# Minibinder substitutions against an Archaeoglobi metal-dependent transcriptional regulator

The target is a metal-dependent transcriptional regulator from an Archaeoglobi archaeon.

Target sequence: MKFEDYLMAIHKLEREKGYARNKDIAKMLRVSASTVSEMLKKLDDEGYVLFEKYFGARLTEKGKEFVKFLGERRRVILEFLLSIGAERELAEEQTCLMEHVIKPEVLELMKRNLESSKEGSR

Starting minibinder, 92 residues: SLEKEIRKTKKELFDALKNIDVDDEDTIDKFFDLLDALYDLKKGKTEKMRELNSEIIEAAKRYMKNKKKGKKGKAEDDEEIIEELIEKLANV

Folding the sequences together gives this model.
């Protein structure tokens, strides 16, 4: 389970109920509680989360900025696929597959293509 | 009824709070599991409910830290705050 998935899970739990316990993260990601604890310690060390035993994790400002980037990345891929004629369900499936492997250079090209399309249609 | 289940869960949550042993993870998990259960019974999660739930969690952190440090007066203050917040959550 990629560390990006942990940050997104923490973000969702914080929005839904104000905190993200290890048990809730483990259930959402279908991993063991010990696996969650190991990853959260790593994310705390790297400055993405504040981790407190028994009380779970919160995103730091660095963590929030990264989650914002992940959301923007997903949005750009999805909008690009829709712009070339993919149906929404197909575009959503392909976005899920692509977002984990897409190179930043390609993402930037997609973003610039979308900006050019908006200017041209104005 | 939903109201009856809320009252039952609230009573169990108060008992779980009184039974917290900071050295026994199962007592702490039981408290949070019951808090989650009470929160889930309240359909239509509002911003007020999320704020109350967050306040309860922060108060529980202080309570456990003070209890672990042997600061019984401060822990009793935090316990009263937690009980008041739980009552508010149940009644939203």
């Amino acid at each position: 389970m990629k560390f990006e998935d942990y940050l997104m899970a923490i973000h969702k739990l914080e929005r839904e109920k104000g905190y993200a316990r290890n048990k809730d993260i483990a259930k959402m990601l279908r991993v063991s509680a010990s696996t969650v604890s190991e990853m959260l310690k790593k994310l705390d060390d790297e400055g993405y989360v504040l981790f407190e035993k028994y009380f779970g994790a919160r995103l730091t400002e660095k963590g929030k900025e990264f989650v914002k980037f992940l959301g923007e990345r997903r949005r750009v891929i999805l909008e690009f696929l829709l712009s070339i004629g993919a149906e929404r369900e197909l575009a959503e499936e392909q976005t899920c597959l692509m977002e984990h492997v897409i190179k930043p250079e390609v993402l930037e090209l997609m973003k610039r293509n979308l900006e050019s399309s908006k200017e041209g249609s104005r | 009824s939903l109201e009856k289940e809320i009252r039952k869960t609230k009573k169990e949550l108060f008992d779980a709070l009184k039974n917290i042993d900071v050295d026994d993870e199962d007592t702490i998990d039981k408290f949070f599991d019951l808090l989650d259960a009470l929160y889930d019974l309240k359909k239509g999660k509002t911003e007020k409910m999320r704020e109350l739930n967050s306040e309860i969690i922060e108060a529980a952190k202080r309570y456990m830290k003070n209890k672990k440090k042997g600061k019984k007066g401060k822990a009793e203050d935090d316990e009263e705050i937690i009980e008041e917040l739980i009552e508010k959550l149940a009644n939203v």

No experiments stand behind the structures and binding outcomes described here; all are computed predictions.

1. With K61I, in binder helix 3, predicted binding goes up from that of the starting design. The lysine forms a salt bridge with target E52 and lies against target F55, but it also sits near the positive target R58. Isoleucine packs against target Y19, E52 and F55, and binder K65 takes over the salt bridge, although binder D36 loses its hydrogen bond to target Y19. The gain plausibly comes from removing a repulsion and placing a hydrophobic side chain beside aromatic rings. This mutant becomes the reference, the best design so far, on which new substitutions are made.

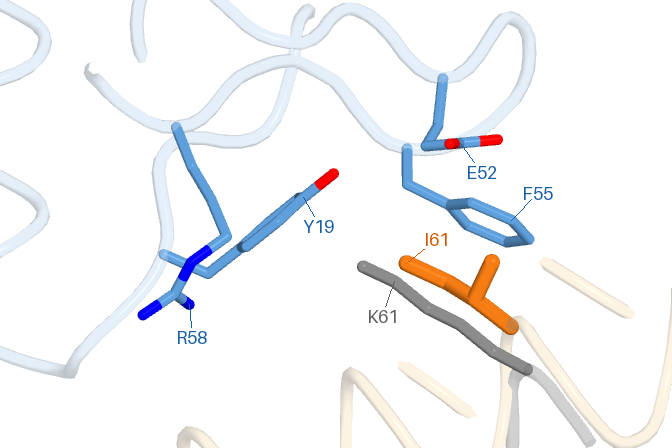
K61I with target Y19, E52, F55 and R58, showing the old side chain in gray, the new one in orange and target residues in blue. In every panel, a dashed line is a polar contact in that particular model; only those that persist from model to model count as bonds in the text.

2. The predicted affinity of the D36K mutant, changed in helix 2, is far lower than that of the reference. Aspartate forms salt bridges with target K17 and R21, despite lying near target D24. The mutant cannot be placed on the target with confidence, so its contacts are unknown. Reversing the charge likely turns both attractions into repulsions. The reference keeps D36.

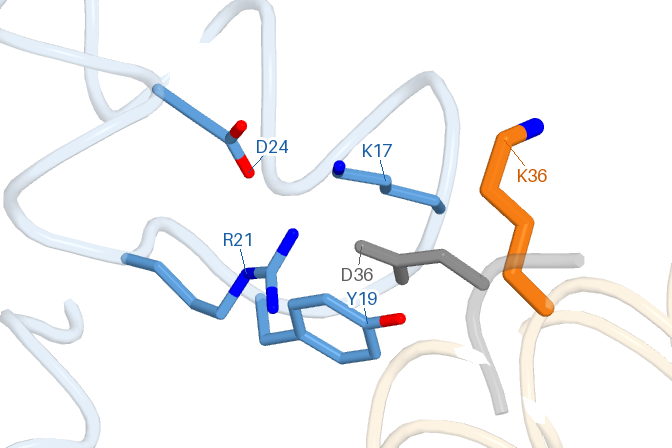
D36K with target K17, Y19, R21 and D24.

3. Against the reference, the mutant combining V22L in a loop with R50I and E58D in helix 3 wins on predicted affinity. Binder position 22 goes from grazing target Y54 to having no lasting contact, and either acid at position 58 pairs with target R58. At position 50, arginine hydrogen-bonds to the backbone of target R15 and lies along target R15, K17 and G18, whereas isoleucine rests on target E16 and K17. Target Y19 regains its hydrogen bond with binder D36 and gains packing from binder N53, but loses touch with binder I61. No single substitution can be credited, and all three enter the reference.

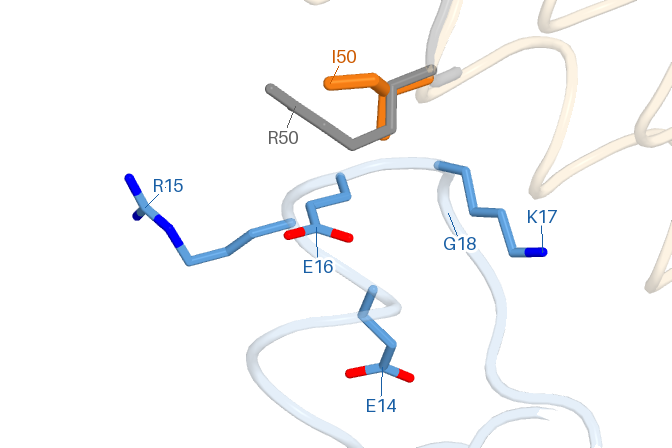
R50I with target E14 through G18.

4. D29S, in helix 2, appears inconsequential for predicted binding. Aspartate forms a salt bridge with target R21, which serine hardly reaches. Binder D33 and D36 also pair with that arginine, which may make a third acid dispensable. The reference is unchanged.

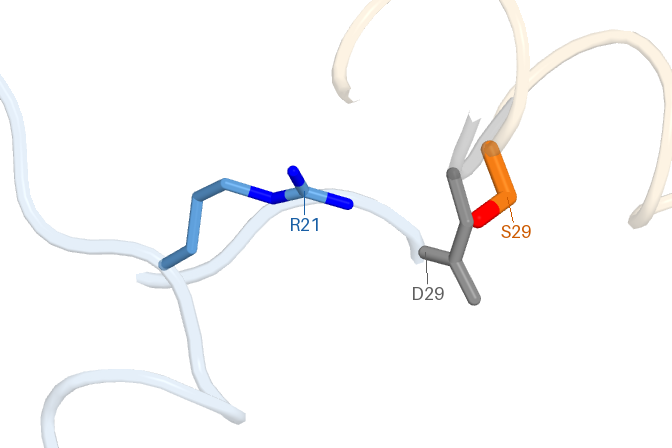
D29S with target R21.

5. The K65R mutant, changed in helix 3, is expected to bind about as strongly as the reference. Both side chains form a salt bridge with target E52, so either positive group seems to serve. K65 stays.

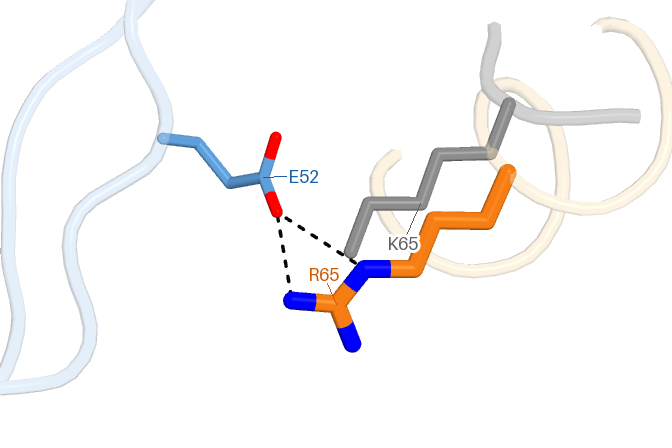
K65R with target E52.

6. For this binder, N66S in helix 3 is predicted to be roughly binding-neutral. Neither asparagine nor serine makes a persistent contact with the target, which fits the lack of effect. The substitution is not kept.

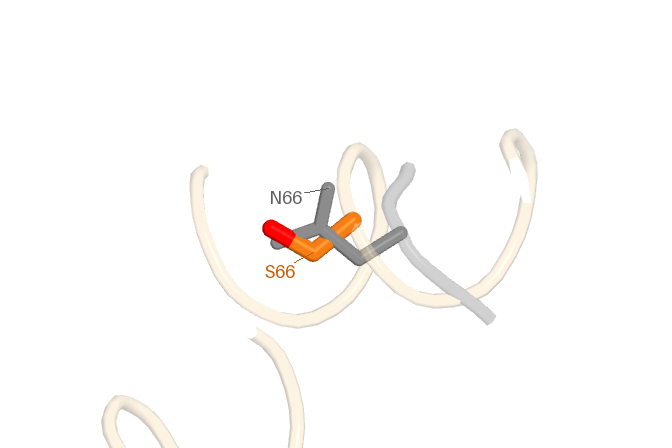
N66S, with no target residue near enough to be drawn.

7. With N53F, in helix 3, predicted binding goes down sharply. Asparagine hydrogen-bonds to the backbone of target K17 and leans on target Y19. Phenylalanine touches both residues but cannot make the hydrogen bond, and binder I50 loses contact with target E16. The site seems to need a small polar group matched to the target backbone, which a bulky ring cannot replace. N53 stays.

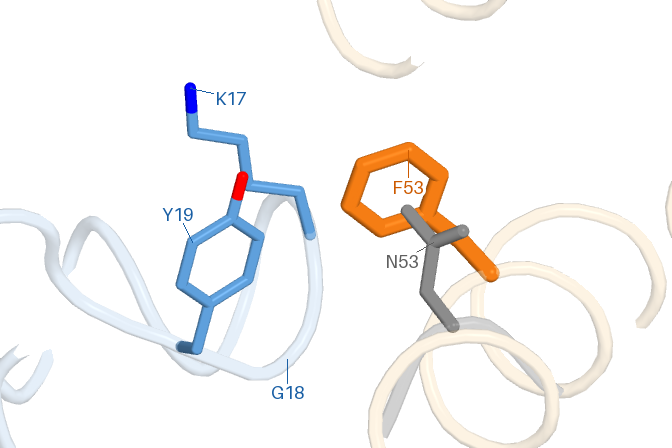
N53F with target K17, G18 and Y19.

8. The computed affinity of the I28V mutant, changed in helix 2, is about the same as that of the reference. Isoleucine sits against target Y54, and valine keeps that contact while also meeting target F55. Either branched hydrophobic residue apparently suits these rings, and I28 is retained.

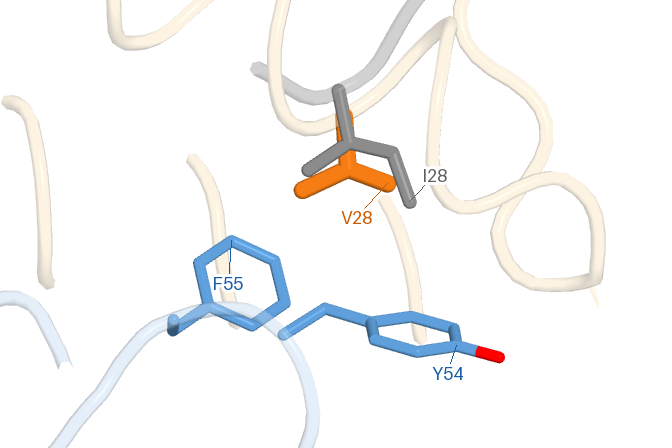
I28V with target Y54 and F55.

9. Against the reference, the mutant carrying I50R, N53Q and D58K, all in helix 3, loses on predicted affinity. Arginine restores the hydrogen bond to the backbone of target R15, and binder I28 picks up target F55. However, the longer glutamine keeps only the packing on target Y19, without the bond to the target K17 backbone. Lysine gives up the salt bridge to target R58 and only brushes that like-charged residue. Either lost polar contact could explain the decline, but the effects are not separated. None of the three is kept.

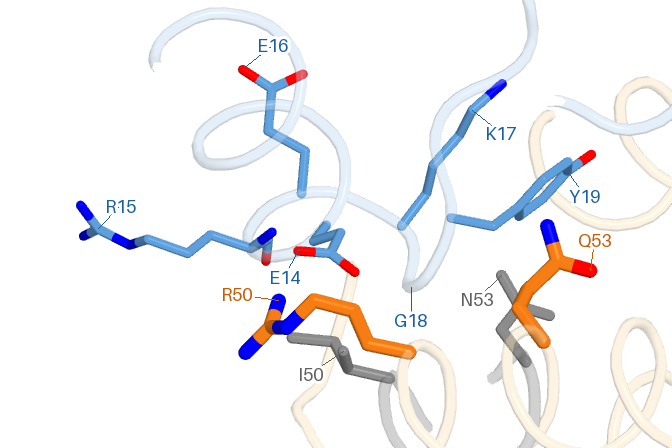
I50R and N53Q with target E14 through Y19.

10. I57Y, in helix 3, appears beneficial to predicted binding. Isoleucine contacts target Y19 and F55, and tyrosine keeps both while reaching target R58. In helix 2, binder I28 gains contact with target F55, and binder F32 with target Y19. A broad ring can lie against both aromatic groups and an arginine, so it probably fills this patch more completely. This mutant becomes the reference.

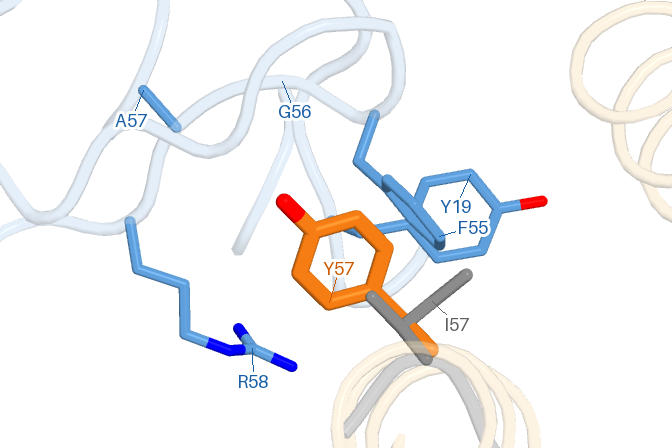
I57Y with target Y19 and F55 through R58.

11. The mutant with F32L in helix 2 and I50V and S54A in helix 3 is expected to bind about as strongly as the reference. Leucine retains the contacts with target R21 and F55 but not Y19, and valine only skims target E14 through G18. Alanine loses serine's side-chain hydrogen bond to target R58, while the backbone bond and the packing on target G18 remain. Nearby contacts shift: binder Y57, A60 and I61 each gain packing, while binder I28, L35 and D36 lose contacts. These changes may offset one another, and the reference stands.

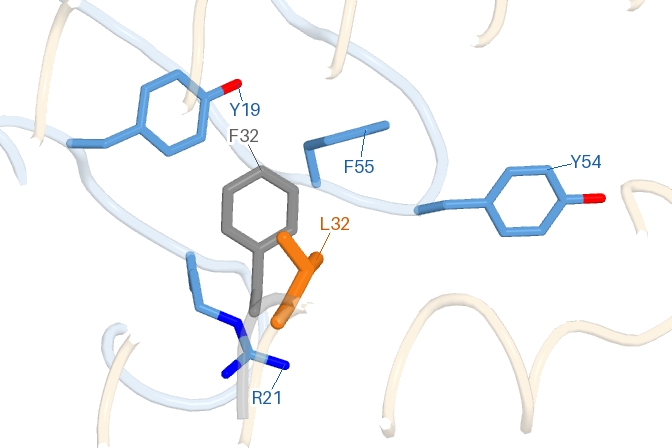
F32L with target Y19, R21, Y54 and F55.

12. For this binder, I50V and D58E in helix 3 together with K88E in helix 4 are predicted to be roughly binding-neutral. Valine keeps isoleucine's contact with target K17 but not E16. Glutamate preserves the salt bridge to target R58 and adds packing there, though binder S54 loses its backbone hydrogen bond to that arginine. Binder position 88 has no stable target contact with either charge. The interface chemistry is largely conserved, which fits the tie, and nothing is carried forward.

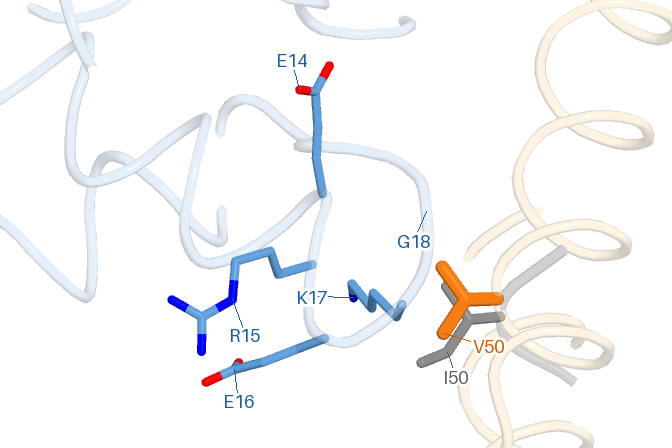
I50V with target E14 through G18.

13. With L35V and D36W in helix 2 and N53L in helix 3, predicted binding goes down steeply. The binder adopts a different pose, in which its residues 35 and 53 meet target F55 instead of Y19. Tryptophan lies against target Y19, R21 and F55, but lacks aspartate's salt bridges to target K17 and R21 and its hydrogen bond to Y19. Leucine at 53 likewise drops the bond to the target K17 backbone. These polar contacts may set the binder's orientation, although no one substitution can be blamed. All three are discarded.

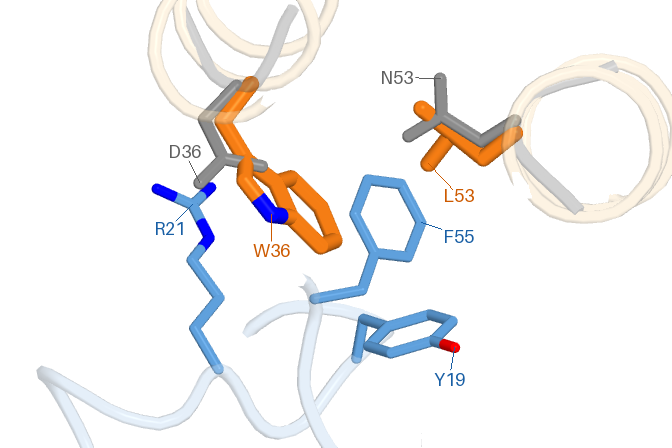
D36W and N53L with target Y19, R21 and F55, the old binder laid onto the new pose.

14. The predicted affinity of the I50W mutant, changed in helix 3, is far lower than that of the reference. Where isoleucine rests on target E16 and K17, tryptophan covers target E14, K17 and G18 and hydrogen-bonds to the backbone of target E14 and R15. Binder Y57 and I61 also gain contacts. In helix 2, however, binder I28 leaves target Y54, and binder F32 loses both its packing on target Y19 and its backbone bond to target R21. The large ring may disturb the seating of that helix, though the contacts do not clearly explain so large a drop. I50 stays.

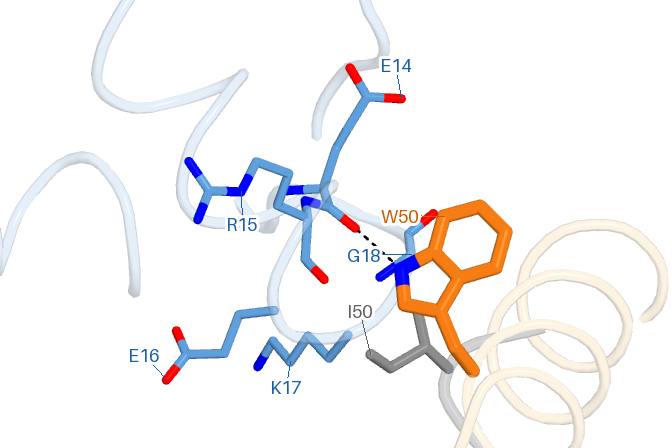
I50W with target E14 through G18.

15. Against the reference, the mutant with I50V alone ties on predicted affinity. The shorter side chain stays on target K17 and lets go of target E16, suggesting that the latter contact contributes little. The reference is unchanged.

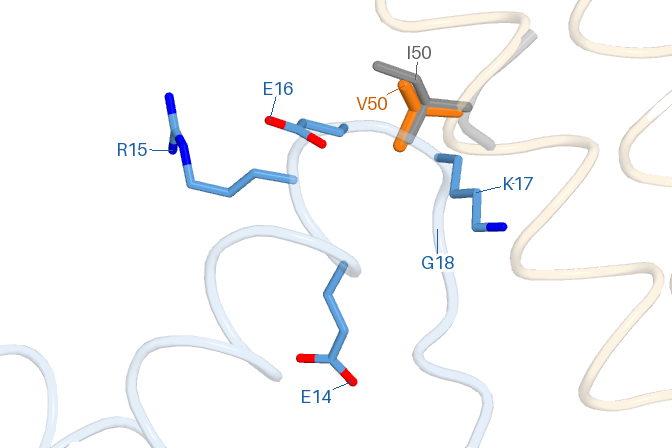
I50V with target E14 through G18.

16. F32L alone, in helix 2, appears inconsequential for predicted binding. Leucine keeps the packing on target R21 and F55, along with the backbone hydrogen bond to R21. Target Y19 loses contacts from binder positions 32, 35, 36 and 53 but gains one from binder I61, while binder Y57 reaches target R21 and binder A60 reaches target F55. This repacking may compensate for the missing ring. F32 stays.

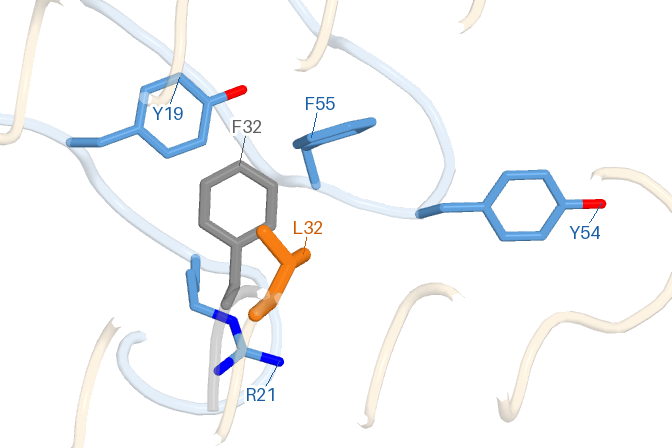
F32L with target Y19, R21, Y54 and F55.

The best design overall is mutant 10, which carries V22L, R50I, I57Y, E58D and K61I. It is predicted to bind far better than the starting design, and its interface is modelled with confidence.

Final sequence: SLEKEIRKTKKELFDALKNIDLDDEDTIDKFFDLLDALYDLKKGKTEKMIELNSEIYDAAIRYMKNKKKGKKGKAEDDEEIIEELIEKLANV

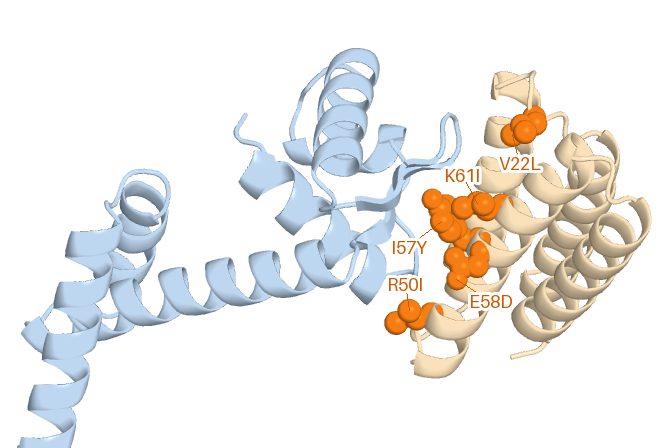
The final complex, with the target in pale blue, the binder in pale orange and side chains that differ from the start as orange spheres.

The predictions favor a binder whose helices 2 and 3 cover target Y19, Y54 and F55 with hydrophobic and aromatic side chains. Tyrosine at binder position 57 and isoleucine at 61 have the clearest support, each having helped on its own. Binder positions 28, 32, 35 and 64 complete this surface, with valine tolerated at 28 and leucine at 32.

Around that patch, the predictions favor aspartate at binder position 36 facing target K17 and R21, and asparagine at 53 bonding to the target K17 backbone. The best design also has acids at binder positions 29, 33 and 58 and a base at 65, though 29 tolerates serine, 58 seems to accept either acid, and 65 takes lysine or arginine. Binder position 50 does well with isoleucine or valine. The changes to avoid are a positive charge at 36, tryptophan at 50, phenylalanine at 53, and trading the polar contacts at 36 and 53 for hydrophobic bulk.